# Designing a minibinder for thioredoxin domain-containing protein 8

The target is thioredoxin domain-containing protein 8 isoform X3 from Diprotodontia, possibly a single domain of it.

Target sequence: MQSIKNMREFENFLKNAGSKLVVVDFSAKWCGPCKRIGPVVHEMAMRYENVVFANVDVDVAAEVACSCQVKAMPTFQMYKESRKVNEYIEWEQPGGY

Starting minibinder: MADLRARIVKLALEALMFKFTTVSKEDIKIIEDGLSEVAYLKKNIKKEDKKYASSRLDAIEKTLNEVKASQ

Backbone model:
């Protein structure tokens, strides 16, 4: 699973995936849930060889997170042919209030 | 809640991945196991976690059933 550090790496990663589904895991070191979910995503990346996984640390690659309009963490975005086809936002609704 | 969150994320990502990939016979087993896990979680989830989990589990179940039905 590749760590994406900037916009050029992100664009190349999507291009190099070809026709495969790409799953992008947007995370941060301060994100508690990200720490617990990370190992699950890593295991999935090893199991599903027909899917390509990448990680974006939003503090390292803020430009990428901003460009992808990430508002919460963790966020997962799915891409095919360099276009976003889906998104899953793992967010507890504010609030608790 | 941490274990619940990880279980739900795994199910959600698998369901969404199956929408956009070719589903094999081995994948059908994973889908059926996922539906069983959704049913288990719905039955055993604590009241305090229901706000977080209920809609997520419903959406996962719907997606897995749609993928299975398209076979």
């Amino acid at each position: 699973m590749q760590s994406i550090k900037n916009m050029r790496e992100f664009e190349n990663f999507l291009k190099n995936a070809g026709s495969k589904l790409v799953v992008v895991d947007f995370s941060a070191k301060w994100c508690g849930p990200c720490k617990r979910i990370g190992p699950v995503v890593h295991e999935m990346a090893m199991r599903y060889e027909n899917v390509v996984f990448a990680n974006v640390d939003v503090d390292v690659a803020a430009e990428v997170a901003c460009s992808c309009q990430v508002k919460a963490m963790p966020t997962f975005q799915m891409y095919k042919e360099s276009r976003k086809v889906n998104e899953y936002i793992e967010w507890e609704q504010p609030g608790g209030y | 809640m941490a274990d619940l969150r990880a279980r739900i994320v795994k199910l959600a990502l698998e369901a969404l991945m199956f929408k956009f990939t070719t589903v094999s016979k081995e994948d059908i087993k994973i889908i059926e196991d996922g539906l069983s896990e959704v049913a288990y979680l719905k039955k055993n989830i604590k009241k305090e976690d229901k706000k977080y989990a209920s809609s997520r589990l419903d959406a996962i179940e719907k997606t897995l059933n749609e993928v299975k039905a398209s076979q």

All structures and binding effects described here are computed rather than measured.

## Around the target's Tyr48

Round 1 tries Met17Phe + Phe18Trp in the binder's first helix, and predicted affinity is lower. Met17 nestles in a hydrophobic target patch that includes Leu21, Val23, Met44 and Tyr48. Phenylalanine keeps most of these neighbors but loses Leu21, while Trp18, like Phe18, meets only Tyr48. The added bulk seems to buy little, and the starting design stays.

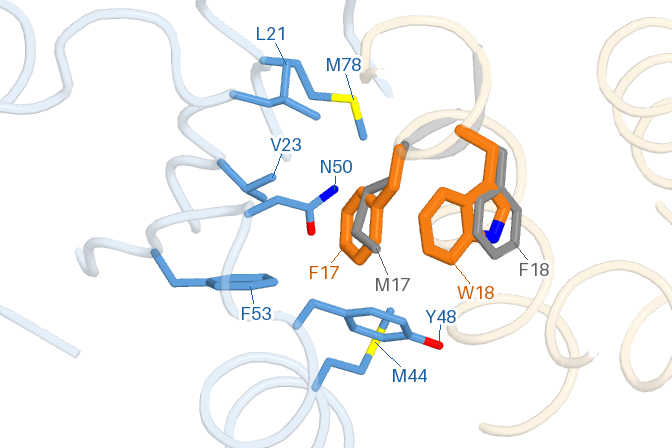
Met17Phe + Phe18Trp near target Leu21, Met44 and Tyr48, with old side chains gray, new ones orange and target residues blue. Here and below, any dashes link polar atoms that lie close in one sampled model; the text goes by what most predictions agree on, which may be fewer bonds.

Ala2Pro + Met17Leu comes out ahead in the prediction in round 2 and becomes the best design so far. Pro2, in the binder's opening loop, gives up alanine's contact with target Arg36. Leu17 touches a smaller part of the patch than methionine did, keeping Leu21, Tyr48 and Val51. These losses do not explain the gain, and either mutation could be responsible.

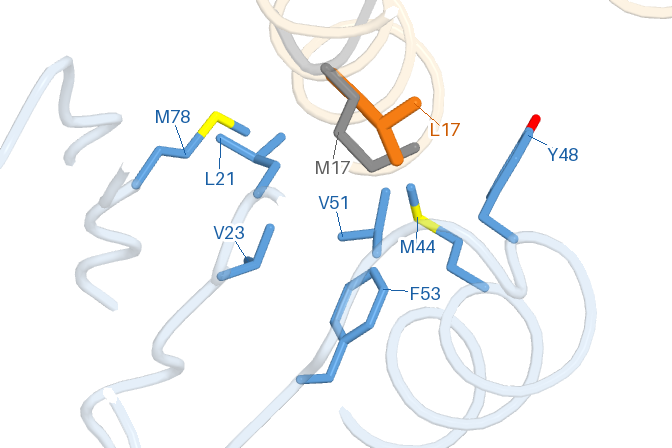
Met17Leu among target Leu21, Val23, Met44, Tyr48 and Val51.

## The Glu90 loop and the nearby strands

In round 3, Arg5Glu + Arg56Lys leaves predicted affinity about the same. On the first helix, Arg5 forms a salt bridge with target Glu90 but lies near the like-charged Arg36. Glutamate reverses this, pairing with Arg36 while sitting near Glu90, so the trade may be even. On the third helix, Lys56 hydrogen-bonds to the backbone of target Glu90, which arginine only grazed. Neither mutation is kept.

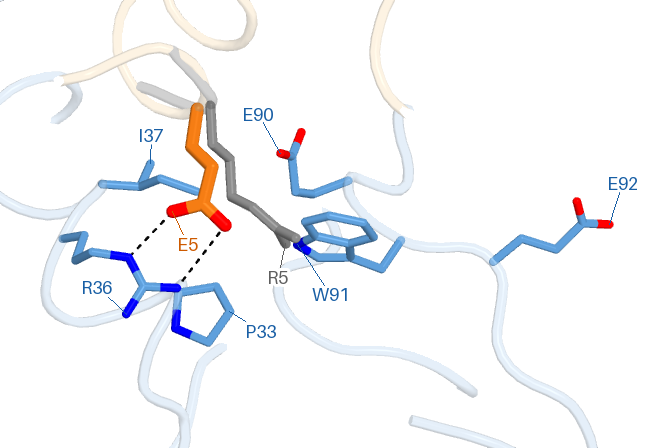
Arg5Glu beside target Pro33, Arg36, Glu90 and Trp91.

The modelled interface deteriorates with round 4's Arg5Lys + Phe20Ile, and both are dropped. Lys5 pairs with target Glu92 in place of Glu90 and leaves Pro33 and Ile37. Near the end of the first helix, Phe20 rests against target Leu21, Val85 and Asn86, with a backbone hydrogen bond to Lys80. Isoleucine keeps Leu21 and finds Met78 but loses the rest, perhaps for lack of reach.

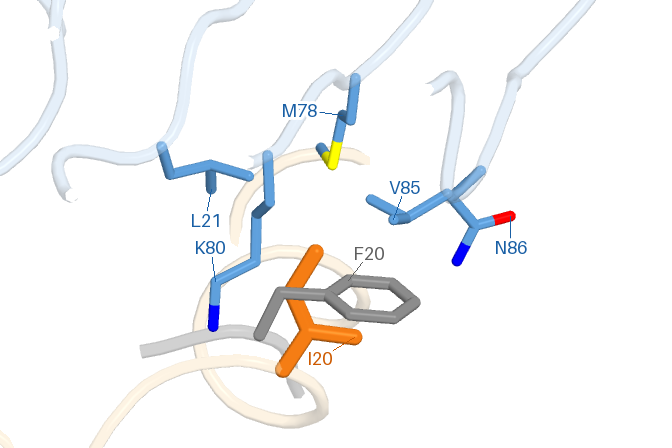
Phe20Ile near target Leu21, Met78, Lys80, Val85 and Asn86.

## Polar groups along the interface

Round 5 brings Glu14Leu + Tyr52Phe, with a negative predicted effect. Binder Glu14 hydrogen-bonds to target Tyr48, and binder Tyr52, on the third helix, to target Glu90. Both replacements still touch those partners, but their side chains cannot hydrogen-bond. One or both bonds probably matter, and the original residues stay.

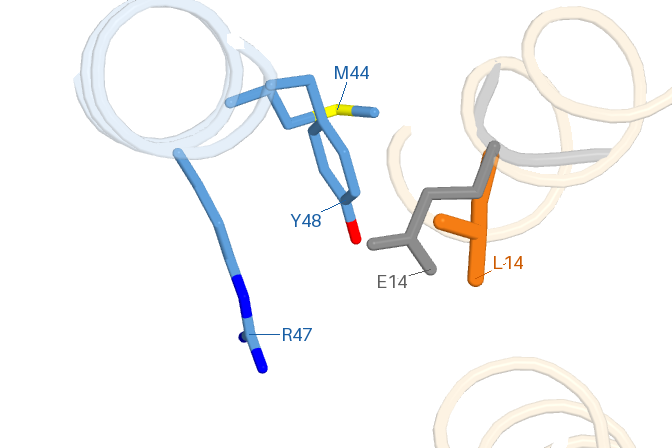
Glu14Leu beside target Met44, Arg47 and Tyr48.

With Phe20Arg + Arg56Asp in round 6, predicted affinity is essentially unchanged. Arg20 keeps the backbone bond to target Lys80 and adds hydrogen bonds to Asn86 and the Val85 backbone. Asp56 bonds to target Tyr88, but binder Tyr52 loses its hold on Glu90. Gains and losses may cancel, and the pair is set aside.

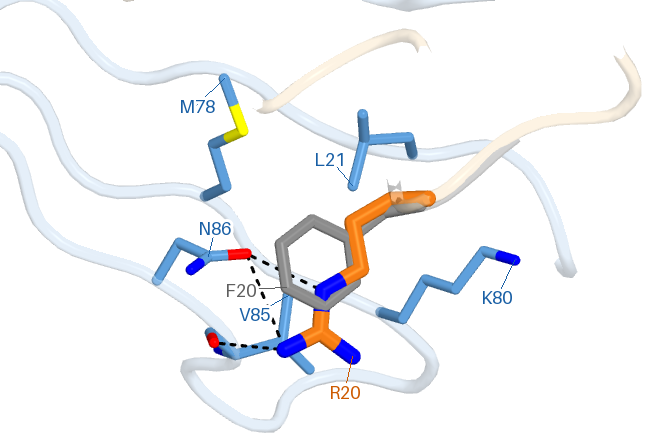
Phe20Arg beside target Leu21, Lys80, Val85 and Asn86.

Leu17Met + Ile30Arg, in round 7, finishes level in the prediction and is not adopted. Methionine again extends to target Val23, Met44 and Phe53. On the second helix, Ile30 leans against target Arg47 and Tyr48, whereas arginine keeps only Tyr48, possibly repelled by Arg47. The two effects could offset each other, so this does not settle which residue better suits binder position 17.

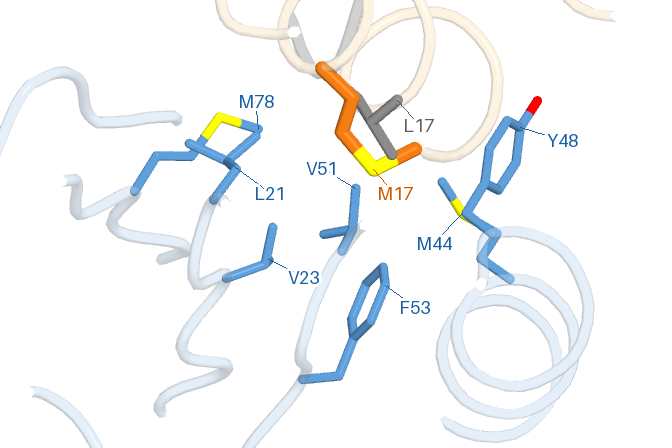
Leu17Met among target Leu21, Val23, Met44, Tyr48 and Phe53.

For Phe18Tyr + Lys51Ser in round 8, predicted affinity is lower. Tyr18 stays against target Tyr48 and adds a hydrogen bond to it, while binder position 51 has no lasting target contact in either form. The contacts do not account for the decline, though serine may support the third helix less well than lysine. Both mutations are discarded.

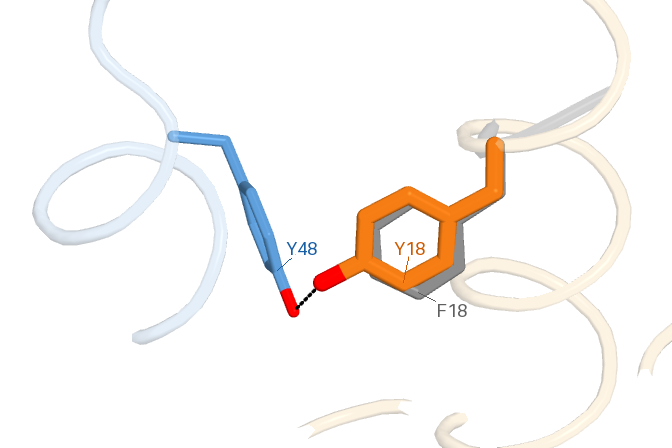
Phe18Tyr next to target Tyr48.

Round 9 tests Leu16Ile + Phe20Tyr, and the modelled interface improves, making this the best design so far. On the first helix, Ile16 retains leucine's contacts with target Met78 and Tyr88 and adds Asn86. Tyr20 preserves phenylalanine's contacts while gaining hydrogen bonds to Asn86 and the Val85 backbone. Arg20 made those bonds too without a net gain, so the benefit may lie in combining them with a ring, or in Ile16.

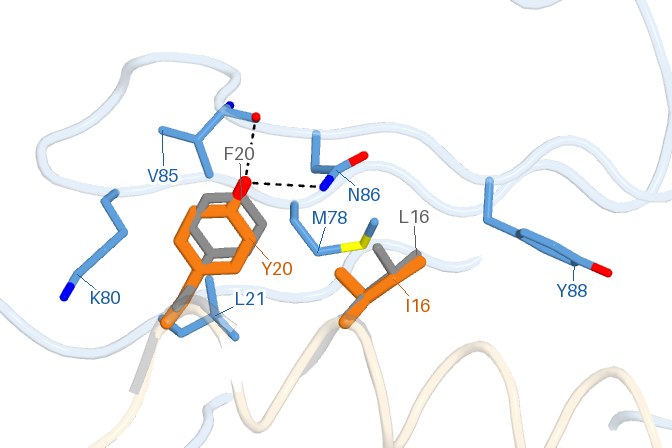
Leu16Ile + Phe20Tyr against target Leu21, Met78, Lys80, Val85, Asn86 and Tyr88.

## The patch around Met44 and Phe76

Asp3Phe + Leu13Phe falls far behind in the prediction in round 10 and is rejected. In the opening loop, Phe3 forfeits aspartate's salt bridge with target Arg36. Leu13, midway along the first helix, sits among target Met44, Phe76 and Tyr88. Phenylalanine there reaches Val41 but loses Tyr88, and binder Val9 parts from Phe76, suggesting that the ring disturbs the surrounding fit.

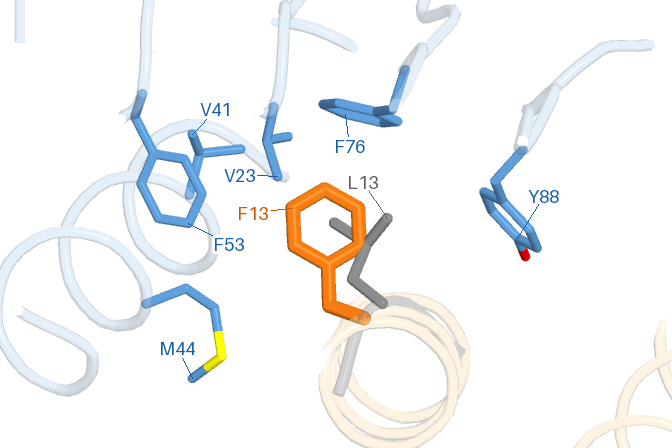
Leu13Phe among target Val41, Met44, Phe76 and Tyr88.

Round 11 pairs Leu13Met + Ile16Trp, and the predicted effect is strongly negative. Met13 keeps target Met44 and Phe76 but trades Tyr88 for Met78, and Trp16 also loses Tyr88. Both remain hydrophobic, so shape is the likelier problem, though the blame cannot be divided. Leu13 and Ile16 stay.

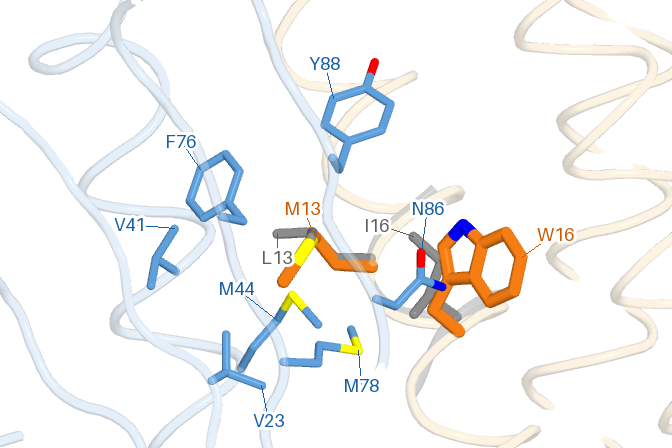
Leu13Met + Ile16Trp near target Met44, Phe76, Met78, Asn86 and Tyr88.

Under Leu13Tyr + Asp27Asn in round 12, the modelled interface deteriorates sharply. Position 27, on the second helix, only brushes target Tyr48 either way. Tyr13 keeps leucine's partners and adds Val41, yet binder Val9 loses target Phe76 and binder Tyr20 loses its backbone bond to Lys80. The larger ring may shift the whole helix, and the pair is dropped.

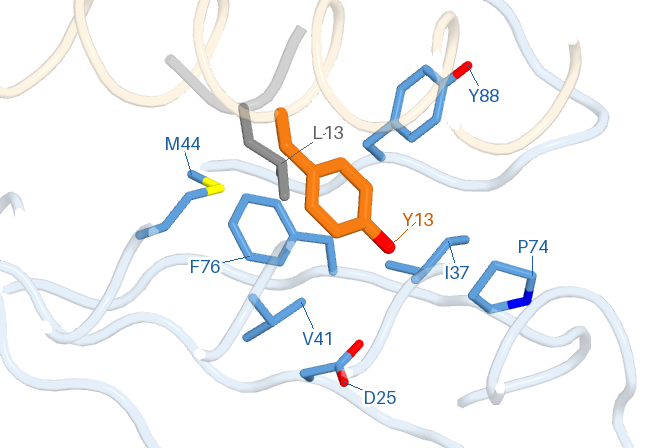
Leu13Tyr among target Val41, Met44, Phe76 and Tyr88.

Predicted affinity is much lower with round 13's Leu13Trp + Ile30Gln, which is also left behind. Trp13 stretches to target Val23, Val41 and Phe53 but abandons Tyr88, while Gln30 only skims Arg47 and Tyr48. As with the other rings at position 13, binder Val9 separates from target Phe76, which points to crowding.

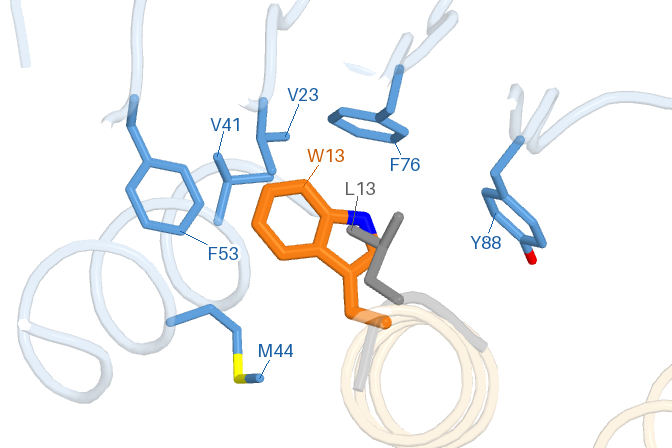
Leu13Trp among target Val23, Val41, Met44, Phe53, Phe76 and Tyr88.

## Along the first helix

In round 14, Arg5Leu + Phe18Leu comes out behind in the prediction. Leu5 lies against target Pro33, Arg36, Ile37 and Glu90 but cannot form a salt bridge, although binder Arg56 now makes one with Glu90. Leu18 no longer holds contact with target Tyr48. Losing either the charge or the ring could be costly, and both are retained.

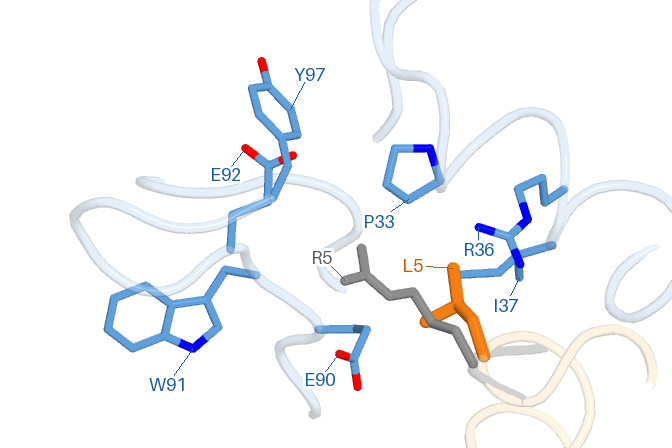
Arg5Leu beside target Pro33, Arg36, Ile37 and Glu90.

Leu13Asp + Leu17Val has a large negative predicted effect in round 15 and is not kept. Asp13 puts a charge against the nonpolar target residues Met44 and Phe76, probably at a steep cost in shed water. Both it and binder Ile16 lose target Tyr88. The shorter Val17 still touches target Tyr48 but exchanges Val51 for Leu21.

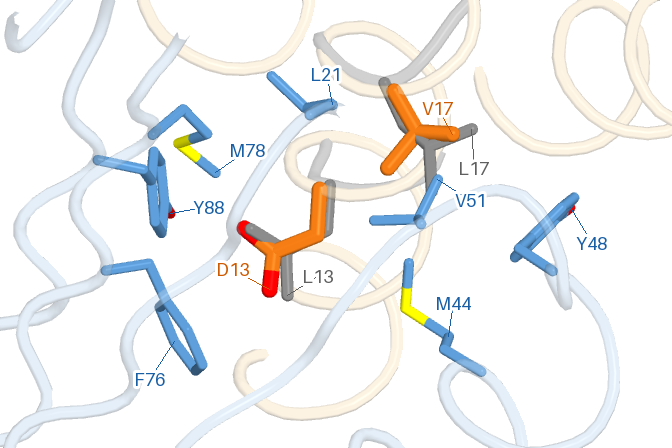
Leu13Asp + Leu17Val near target Leu21, Met44, Tyr48, Val51, Phe76 and Tyr88.

Round 16 makes Ala12Thr + Glu48Lys, and predicted affinity is higher, so both carry forward. Thr12 keeps alanine's contact with target Tyr88 and also reaches Tyr97. Binder position 48 has no stable target contact before or after, but further along the third helix, Ser55 now meets target Pro94 and Arg56 bonds to the Trp91 backbone. Closer engagement of the target's tail may explain the gain, though neither mutation is tested alone.

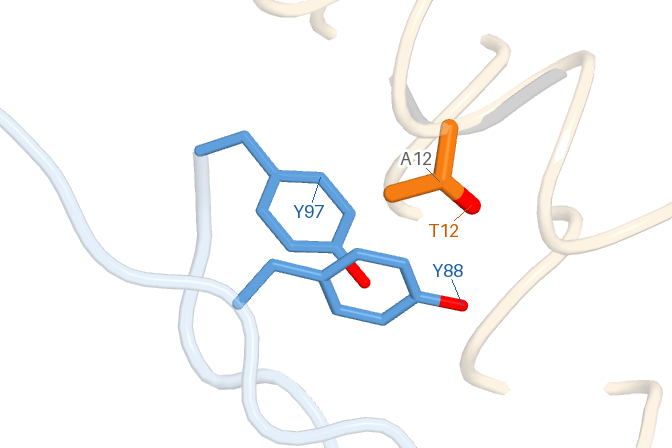
Ala12Thr beside target Tyr88 and Tyr97.

## The complex as a whole

The best design overall carries Ala2Pro + Ala12Thr + Leu16Ile + Met17Leu + Phe20Tyr + Glu48Lys. It comes out far ahead of the start in the prediction, with a confidently modelled interface.

Final minibinder: MPDLRARIVKLTLEAILFKYTTVSKEDIKIIEDGLSEVAYLKKNIKKKDKKYASSRLDAIEKTLNEVKASQ

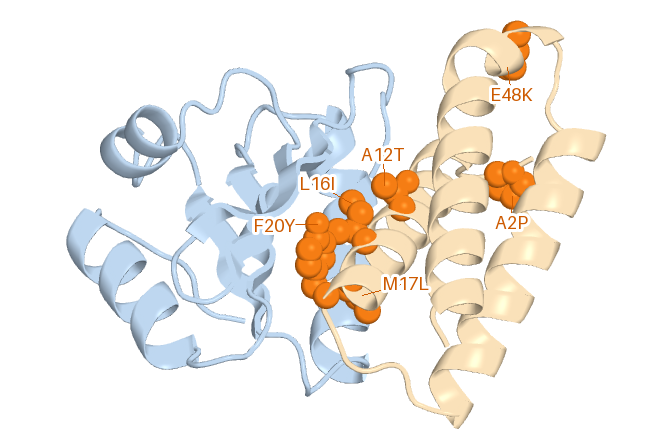
The final complex, with the target pale blue, the binder pale orange and side chains that differ from the start as orange spheres.

## What this target wants from a binder

The predictions favor a first helix that lays moderately sized side chains against the target's hydrophobic face: Val9, Leu13 and Ile16 around target Phe76, Met78 and Tyr88, with Thr12 reaching Tyr97. Leucine at 13 is the clearest preference. Every replacement, whether aromatic, flexible or charged, fares far worse in the prediction, though each comes with a second mutation.

Around target Tyr48, the predictions favor hydrogen-bonding Glu14, leucine or methionine at 17, Phe18 and nonpolar Ile30. Binder position 20 appears to suit a long side chain with a polar tip, preferably tyrosine, that can bond to target Val85 and Asn86. At the target's Glu90 loop, they favor keeping Arg5's salt bridge and Tyr52's hydroxyl, although Glu5 is tolerated alongside Lys56.

The predictions argue against crowding positions 13, 16 and 17 with rings, placing charge in the hydrophobic patch, and trading hydrogen bonds or salt bridges for purely nonpolar contact.